Q: The target is the FAD assembly factor SdhE from Liberibacter: MKKNMNLQCRKIVYRCWRRGTREMDLILGSFVDHFILELSSVELTMLESIIEEDDSNLFKWFTGMEKPPEYLRTPIFKKIYDYYSNNLDRKNMLGSLQ

The starting binder is this nanobody: EVQLLESGGGLVQPGGSLRLSCAASGFTFSDYNMSWVRQAPGKGPEWVSGISKVFDSTYYAASVKGRFTISRDNSKNTLYLQMNSLRAEDTAVYYCARELFEGGRLSFDPRGQGTLVTVSS

Folding the sequences together gives this model.
Amino acid sequence: MKKNMNLQCRKIVYRCWRRGTREMDLILGSFVDHFILELSSVELTMLESIIEEDDSNLFKWFTGMEKPPEYLRTPIFKKIYDYYSNNLDRKNMLGSLQ
Amino acid sequence: EVQLLESGGGLVQPGGSLRLSCAASGFTFSDYNMSWVRQAPGKGPEWVSGISKVFDSTYYAASVKGRFTISRDNSKNTLYLQMNSLRAEDTAVYYCARELFEGGRLSFDPRGQGTLVTVSS
């Protein structure tokens, strides 16, 4: 990344890669690595509140095991959800159909 | 018992349209991401399209994007696939499936016998 990130963005990237599980690192970390410099101030503020949620709950919500609570059904949450879902390798997943 | 019943297939000319339906029962339909998967004769299964439970976000394989539209009606427990501009390579048995996510891995749970779509002149 050649552009300098401000302090808020650096803290967010750091927190996204320092979750309690590898799976949550990958979900949040890969998202911010891709999008952090494109997020608006409002999106960054909402993202800060999302990363304060418990990892066990975030994992269930982002993987679709449970629906997120209404207050988290925001455009930024959807952007993370869609990024993760769209990057799942569905072609290779068909080889393991149950 | 989980049941998925596909319908709407048939014989259609290239460039034609069909609308597939999948009637779901035995589970809470609105709680699941759903997909269409197809299998052409003599080939392995191919994922076609998916729709999320959270935002009704839709996803498409590159081969069908712009031609197919997935939708759902949770009040009727029904998944749909509108197929336009059909091509010979779309010939397949089409299955609806729940998407399952376990241990960081996506898998598909087709339960029906599928519906045959044949695109031929």

How does it sit on the target?

A: The predictions give it no reliable placement. All the structures and binding effects here are computed rather than measured. Residues are numbered sequentially along each chain, not by an antibody scheme, and each trial alters the parent, meaning the best design so far.

Q: What does F101->T do in the binder's CDR3?

A: The predicted effect is neutral, so the parent stays. With either an aromatic ring or a small hydroxyl side chain here, the nanobody has no dependable pose, leaving no contacts to compare.

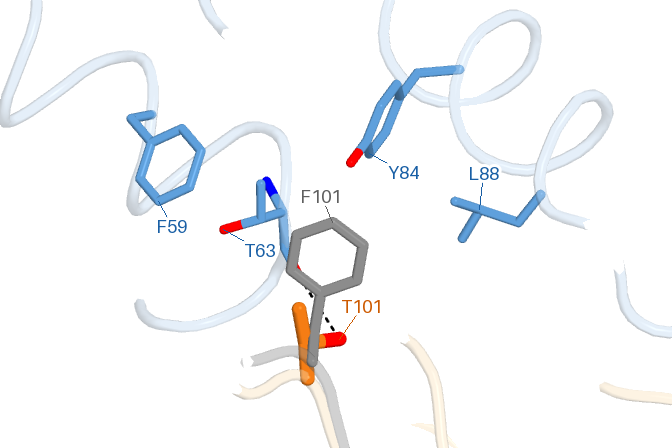
F101->T, with the old side chain gray, the new one orange, and target F59, T63, Y84 and L88 blue. The close-ups each come from a single predicted structure, whose polar contacts are dashed; the text follows the consensus of the predictions, so the two can differ.

Q: And F101->Y + G104->Y, both in CDR3?

A: The pair is predicted to strengthen binding and is carried forward. A defined pose appears, with binder Y101 against target F59, T63 and M65, and binder Y104 against target E23 and F59. The rings plausibly cover the hydrophobic surface around F59, but neither change can be credited separately.

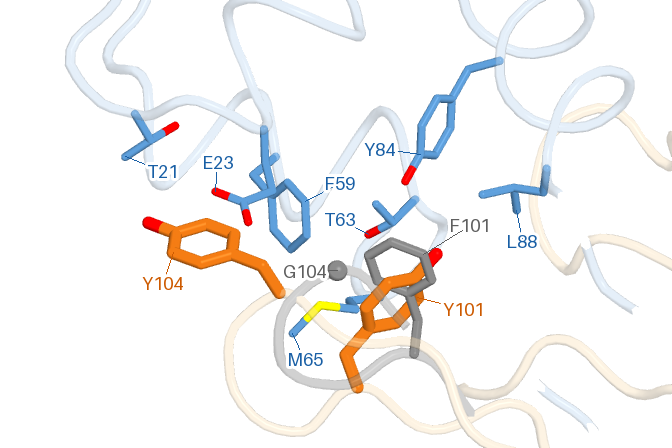
F101->Y + G104->Y, with target residues including E23, F59, T63 and M65.

Q: What about S52->L + S57->Y in CDR2?

A: This variant is predicted to bind much worse. In the parent, S52 touches and hydrogen-bonds to target Y81, while S57 hydrogen-bonds to target D82. With bulkier replacements the pose becomes uncertain, perhaps because they crowd that helix.

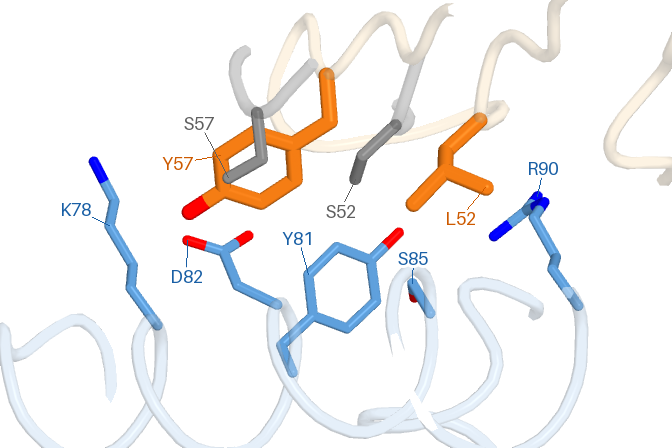
S52->L + S57->Y near target K78, Y81, D82 and S85.

Q: How does F55->G fare in the same loop?

A: It is predicted to weaken binding greatly. Binder F55 rests against target R73, F77, K78 and Y81, a patch of aromatic rings and long side-chain stems. Glycine offers nothing to cover it, and no clear pose remains.

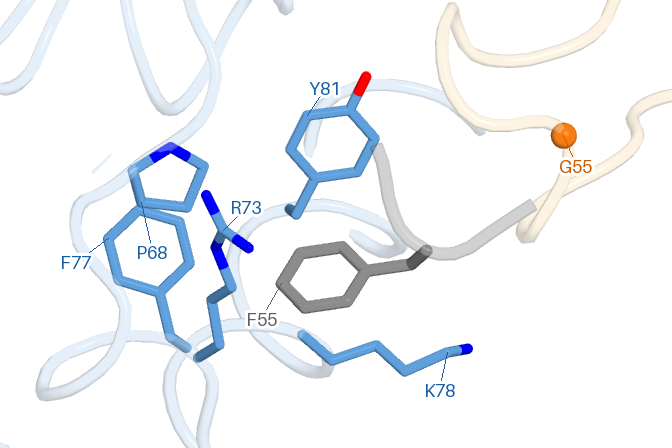
F55->G laid onto the parent's pose, beside target R73, F77, K78 and Y81.

Q: And S52->M + F55->A?

A: The predicted effect is strongly negative, and the placement is unreliable. Methionine lacks the hydroxyl that bonds to target Y81, and alanine lacks the ring that meets target F77 and Y81. Either loss could be responsible.

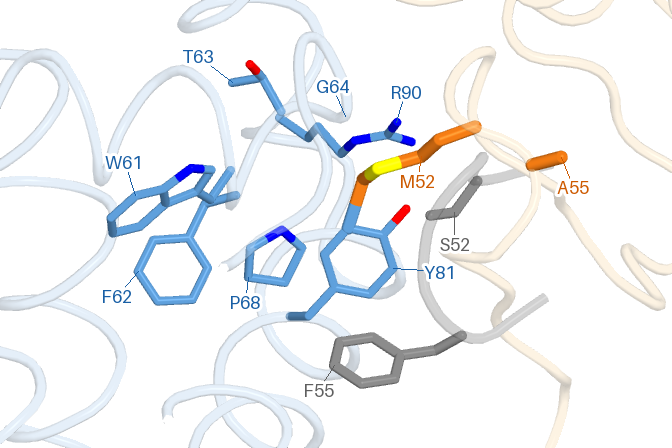
S52->M + F55->A, with target residues including W61, F62, P68 and Y81.

Q: What happens with F55->E + G103->M?

A: This is expected to be a far weaker binder, with no settled pose. Glutamate puts a charge where the ring lay on the aromatic patch, while methionine enlarges a CDR3 glycine that only grazes target F59. Their effects cannot be separated.

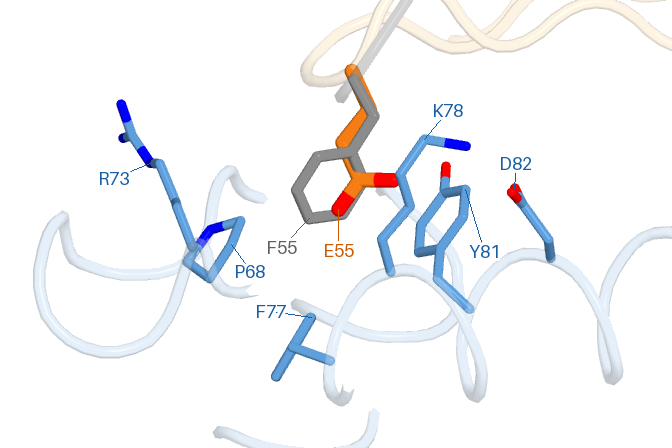
F55->E laid onto the parent's pose, near target F77, K78, Y81 and D82.

Q: What about G103->L alone?

A: It is predicted to bind worse, and the pose becomes doubtful. Glycine's faint contact with target F59 does little to explain this. The loop may need its flexibility or small size.

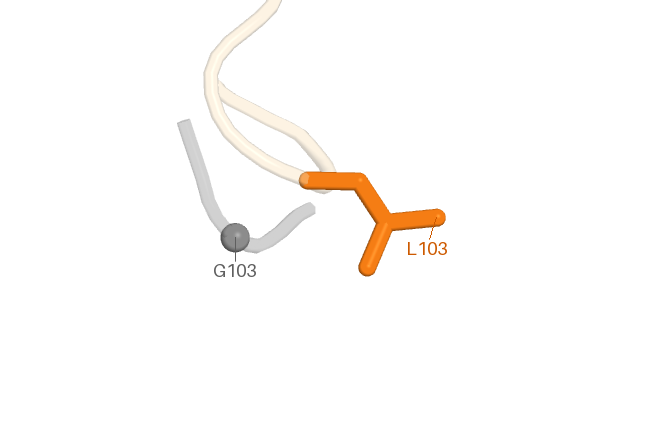
G103->L, with no target residue close enough to be drawn.

Q: And S57->Y alone?

A: That is predicted to weaken binding sharply. The serine that bonds to target D82 is gone, and so is any reliable placement. Tyrosine also has a hydroxyl, but probably holds it too far out to serve the same purpose.

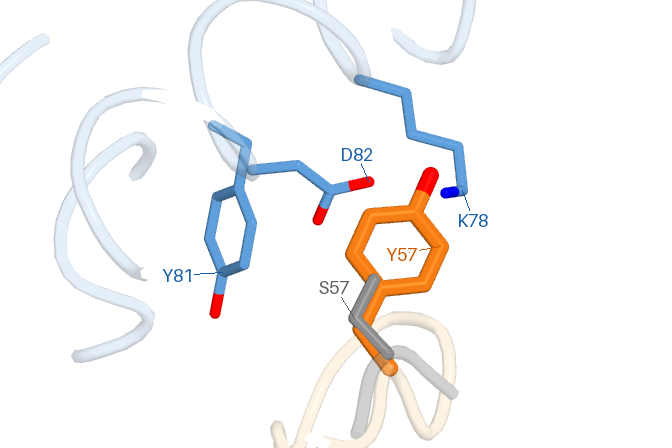
S57->Y laid onto the parent's pose, beside target K78, Y81 and D82.

Q: What does K53->Y do in CDR2?

A: It is predicted to strengthen binding greatly, giving a new parent. Lysine lies along target G64, M65 and E66, hydrogen-bonding to the backbone of G64 and M65. Tyrosine instead contacts target G64 and K67 and bonds to the backbone of both. Its rigid, uncharged ring may fit this loop better and avoid repelling K67. Elsewhere, binder S57 gains a hydrogen bond to target K78, while binder S52 loses its bond to target Y81 and binder V54 leaves target K67.

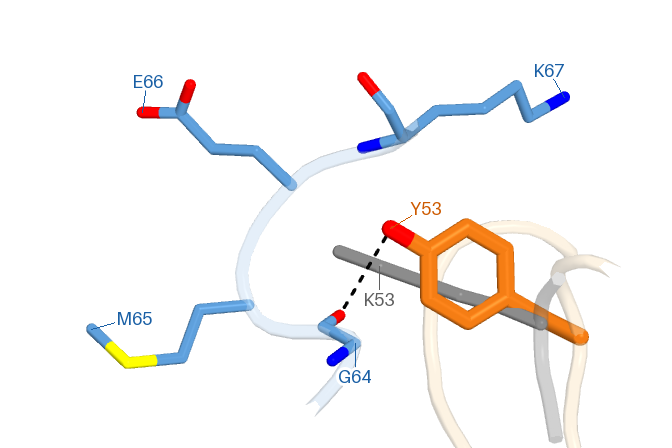
K53->Y beside target G64, M65, E66 and K67.

Q: How does Y53->Q compare?

A: The predicted effect is about neutral, and tyrosine stays. Glutamine keeps the backbone bond to target G64 and both touches and hydrogen-bonds to target K67. A ring therefore seems unnecessary if a neutral side chain can reach the loop and bond to it.

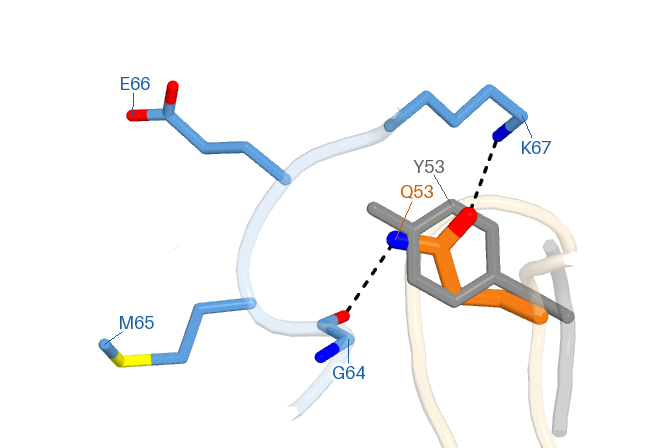
Y53->Q with target residues G64 through K67.

Q: And S52->N?

A: This is expected to be a stronger binder and becomes the parent. Asparagine rests on target Y81 just as serine does. Binder Y59 gains packing against target D82, while binder F108 loses contact with target M93. A small shift along the helix may help, though the contacts at position 52 do not explain the gain.

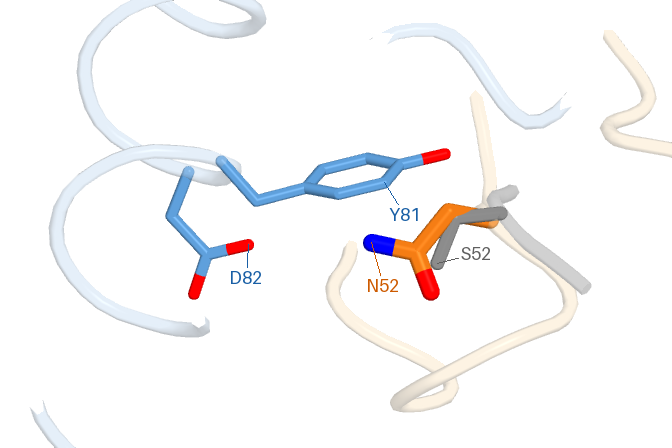
S52->N beside target Y81 and D82.

Q: What about E99->W in CDR3?

A: It is predicted to bind far worse. Glutamate only brushes target R90, yet with tryptophan the nanobody cannot be placed reliably. Added bulk or a lost attraction between opposite charges could be the cause.

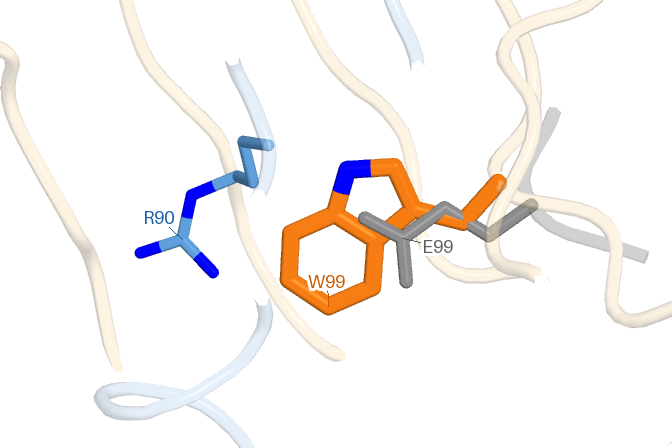
E99->W near target R90.

Q: How does F55->D fare?

A: The predicted effect is strongly negative. The ring against target F77, K78 and Y81 becomes a short carboxylate, and the pose is no longer clear. Any attraction to K78 apparently cannot replace hydrophobic packing.

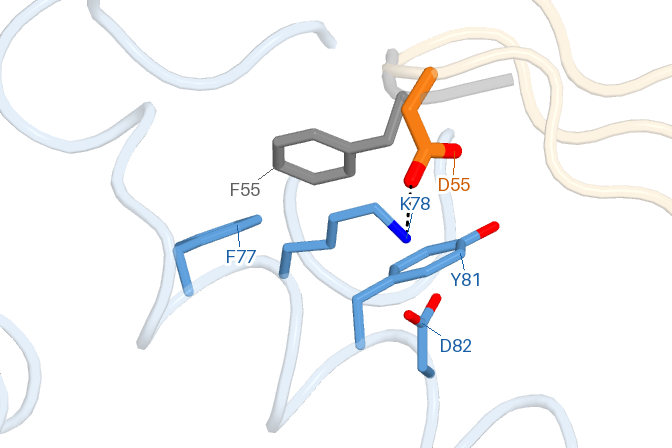
F55->D with target F77, K78, Y81 and D82.

Q: And Y53->L?

A: It is predicted to weaken binding greatly, although a pose persists. Leucine still touches target K67, but its side chain cannot hydrogen-bond to the loop. Binder N33 also loses its bond to target Y81, and binder Y59 its packing on target D82. New bonds from binder N52 to target Y81 and S85, and packing of binder V54 on Y81, do not compensate. Set beside glutamine, this suggests that position 53 needs a polar tip.

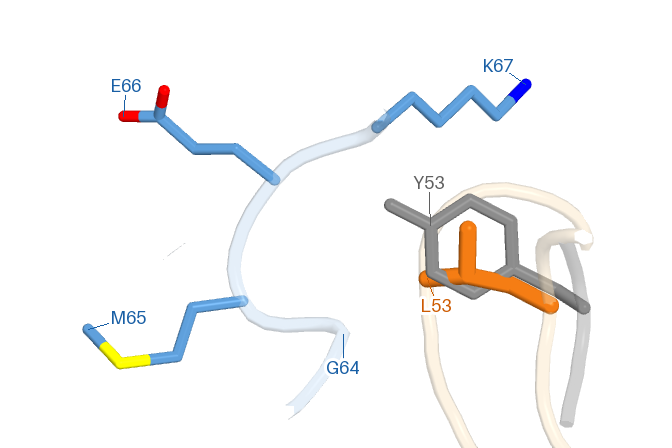
Y53->L beside target G64, M65, E66 and K67.

Q: What happens with N52->V + Y59->Q in CDR2?

A: The variant is expected to be a much weaker binder, with an uncertain placement. In the parent, N52 touches target Y81, while Y59 bonds to target D82 and lies across D82, S85 and N86. Losing that broad ring may matter, as may placing a branched valine beside Y81.

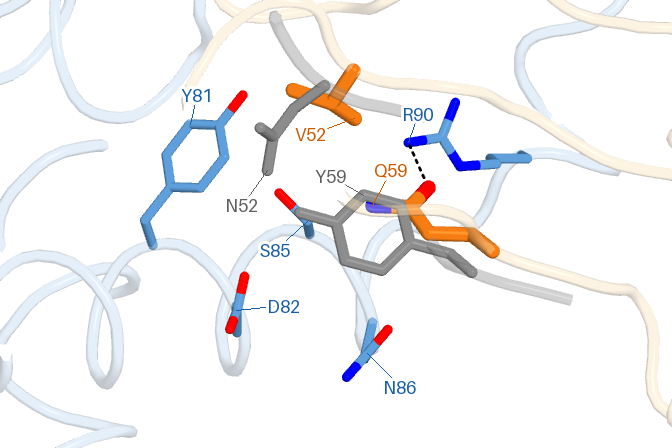
N52->V + Y59->Q near target Y81, D82, S85 and N86.

Q: And Y53->E + Y101->H?

A: Together they are predicted to weaken binding severely, leaving no trustworthy pose. Glutamate cannot donate hydrogen bonds as tyrosine can at the backbone of target G64 and K67. Histidine offers a smaller, more polar ring to target F59, T63 and M65. Either or both could account for the result.

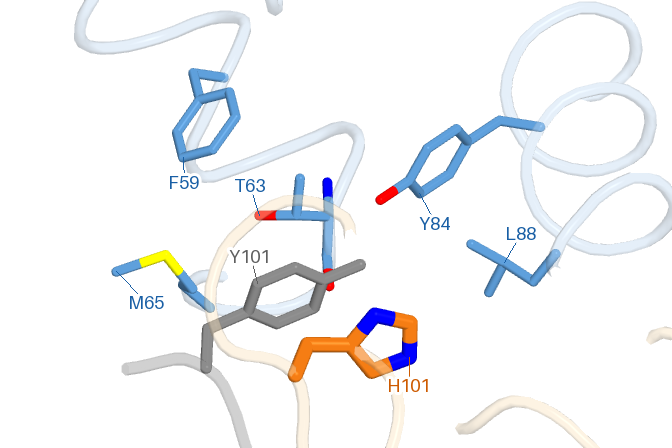
Y101->H with target F59, T63, M65, Y84 and L88.

Q: What about N52->Y + F55->T?

A: This variant is predicted to bind much worse, and its position is unresolved. Both parent residues touch target Y81, with F55 also covering target F77 and K78. A ring at position 52 apparently cannot stand in for the one removed at 55, and may itself crowd the site.

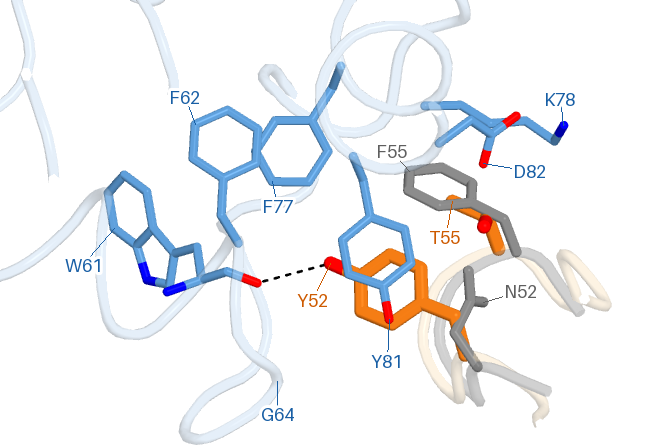
N52->Y + F55->T, with target residues including F77, K78, Y81 and D82.

Q: What does N33->T do in CDR1?

A: The predicted effect is strongly negative. Asparagine bridges two parts of the target, hydrogen-bonding to the T63 backbone and to Y81. Threonine makes neither bond and scarcely reaches Y81, probably because it is too short. Added packing of binder V54 on target Y81 and binder F108 on target M93 does not make up for this.

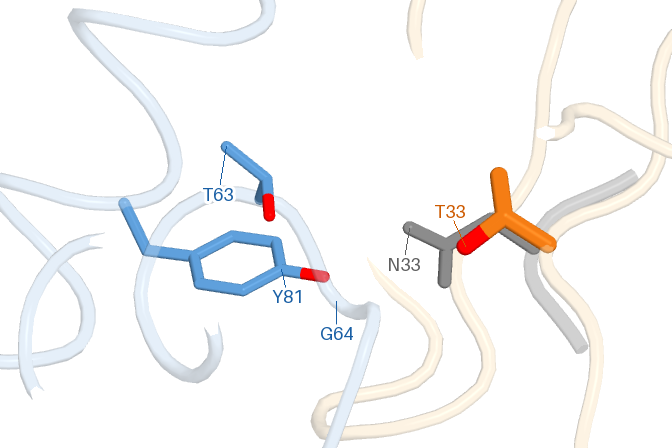
N33->T beside target T63, G64 and Y81.

Q: Which design comes out best overall?

A: The one carrying S52->N + K53->Y + F101->Y + G104->Y. It is predicted to bind far better than the start, with moderate confidence in the modelled interface. Its sequence is: EVQLLESGGGLVQPGGSLRLSCAASGFTFSDYNMSWVRQAPGKGPEWVSGINYVFDSTYYAASVKGRFTISRDNSKNTLYLQMNSLRAEDTAVYYCARELYEGYRLSFDPRGQGTLVTVSS

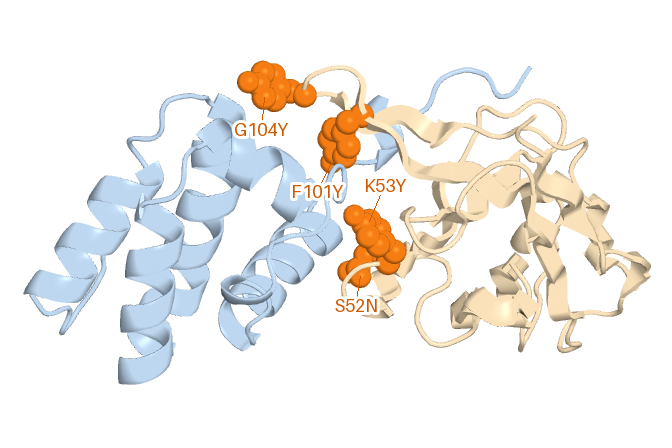
The whole final complex, with the target pale blue, the binder pale orange and the side chains that differ from the start as orange spheres.

Q: So what does this target want from a binder?

A: The predictions favor aromatic cover on two patches: binder F55 on target F77, K78 and Y81, and binder Y101 and Y104, supported as a pair, around target F59. At binder position 53 they favor a neutral hydrogen-bonding side chain, tyrosine or glutamine, facing the target loop from G64 to K67.

Around target Y81 and D82 they favor compact polar residues, namely binder N33, N52 and S57. Binder Y59 lies alongside, though its role is not isolated. Binder V37, P45, W47 and F108 add modelled packing around target L94, which no trial tests directly.

The predictions argue against small or acidic residues at binder position 55, leucine or lysine at 53, threonine at 33, and bulky replacements at 57, 99 and 103, even where the original residue hardly meets the target.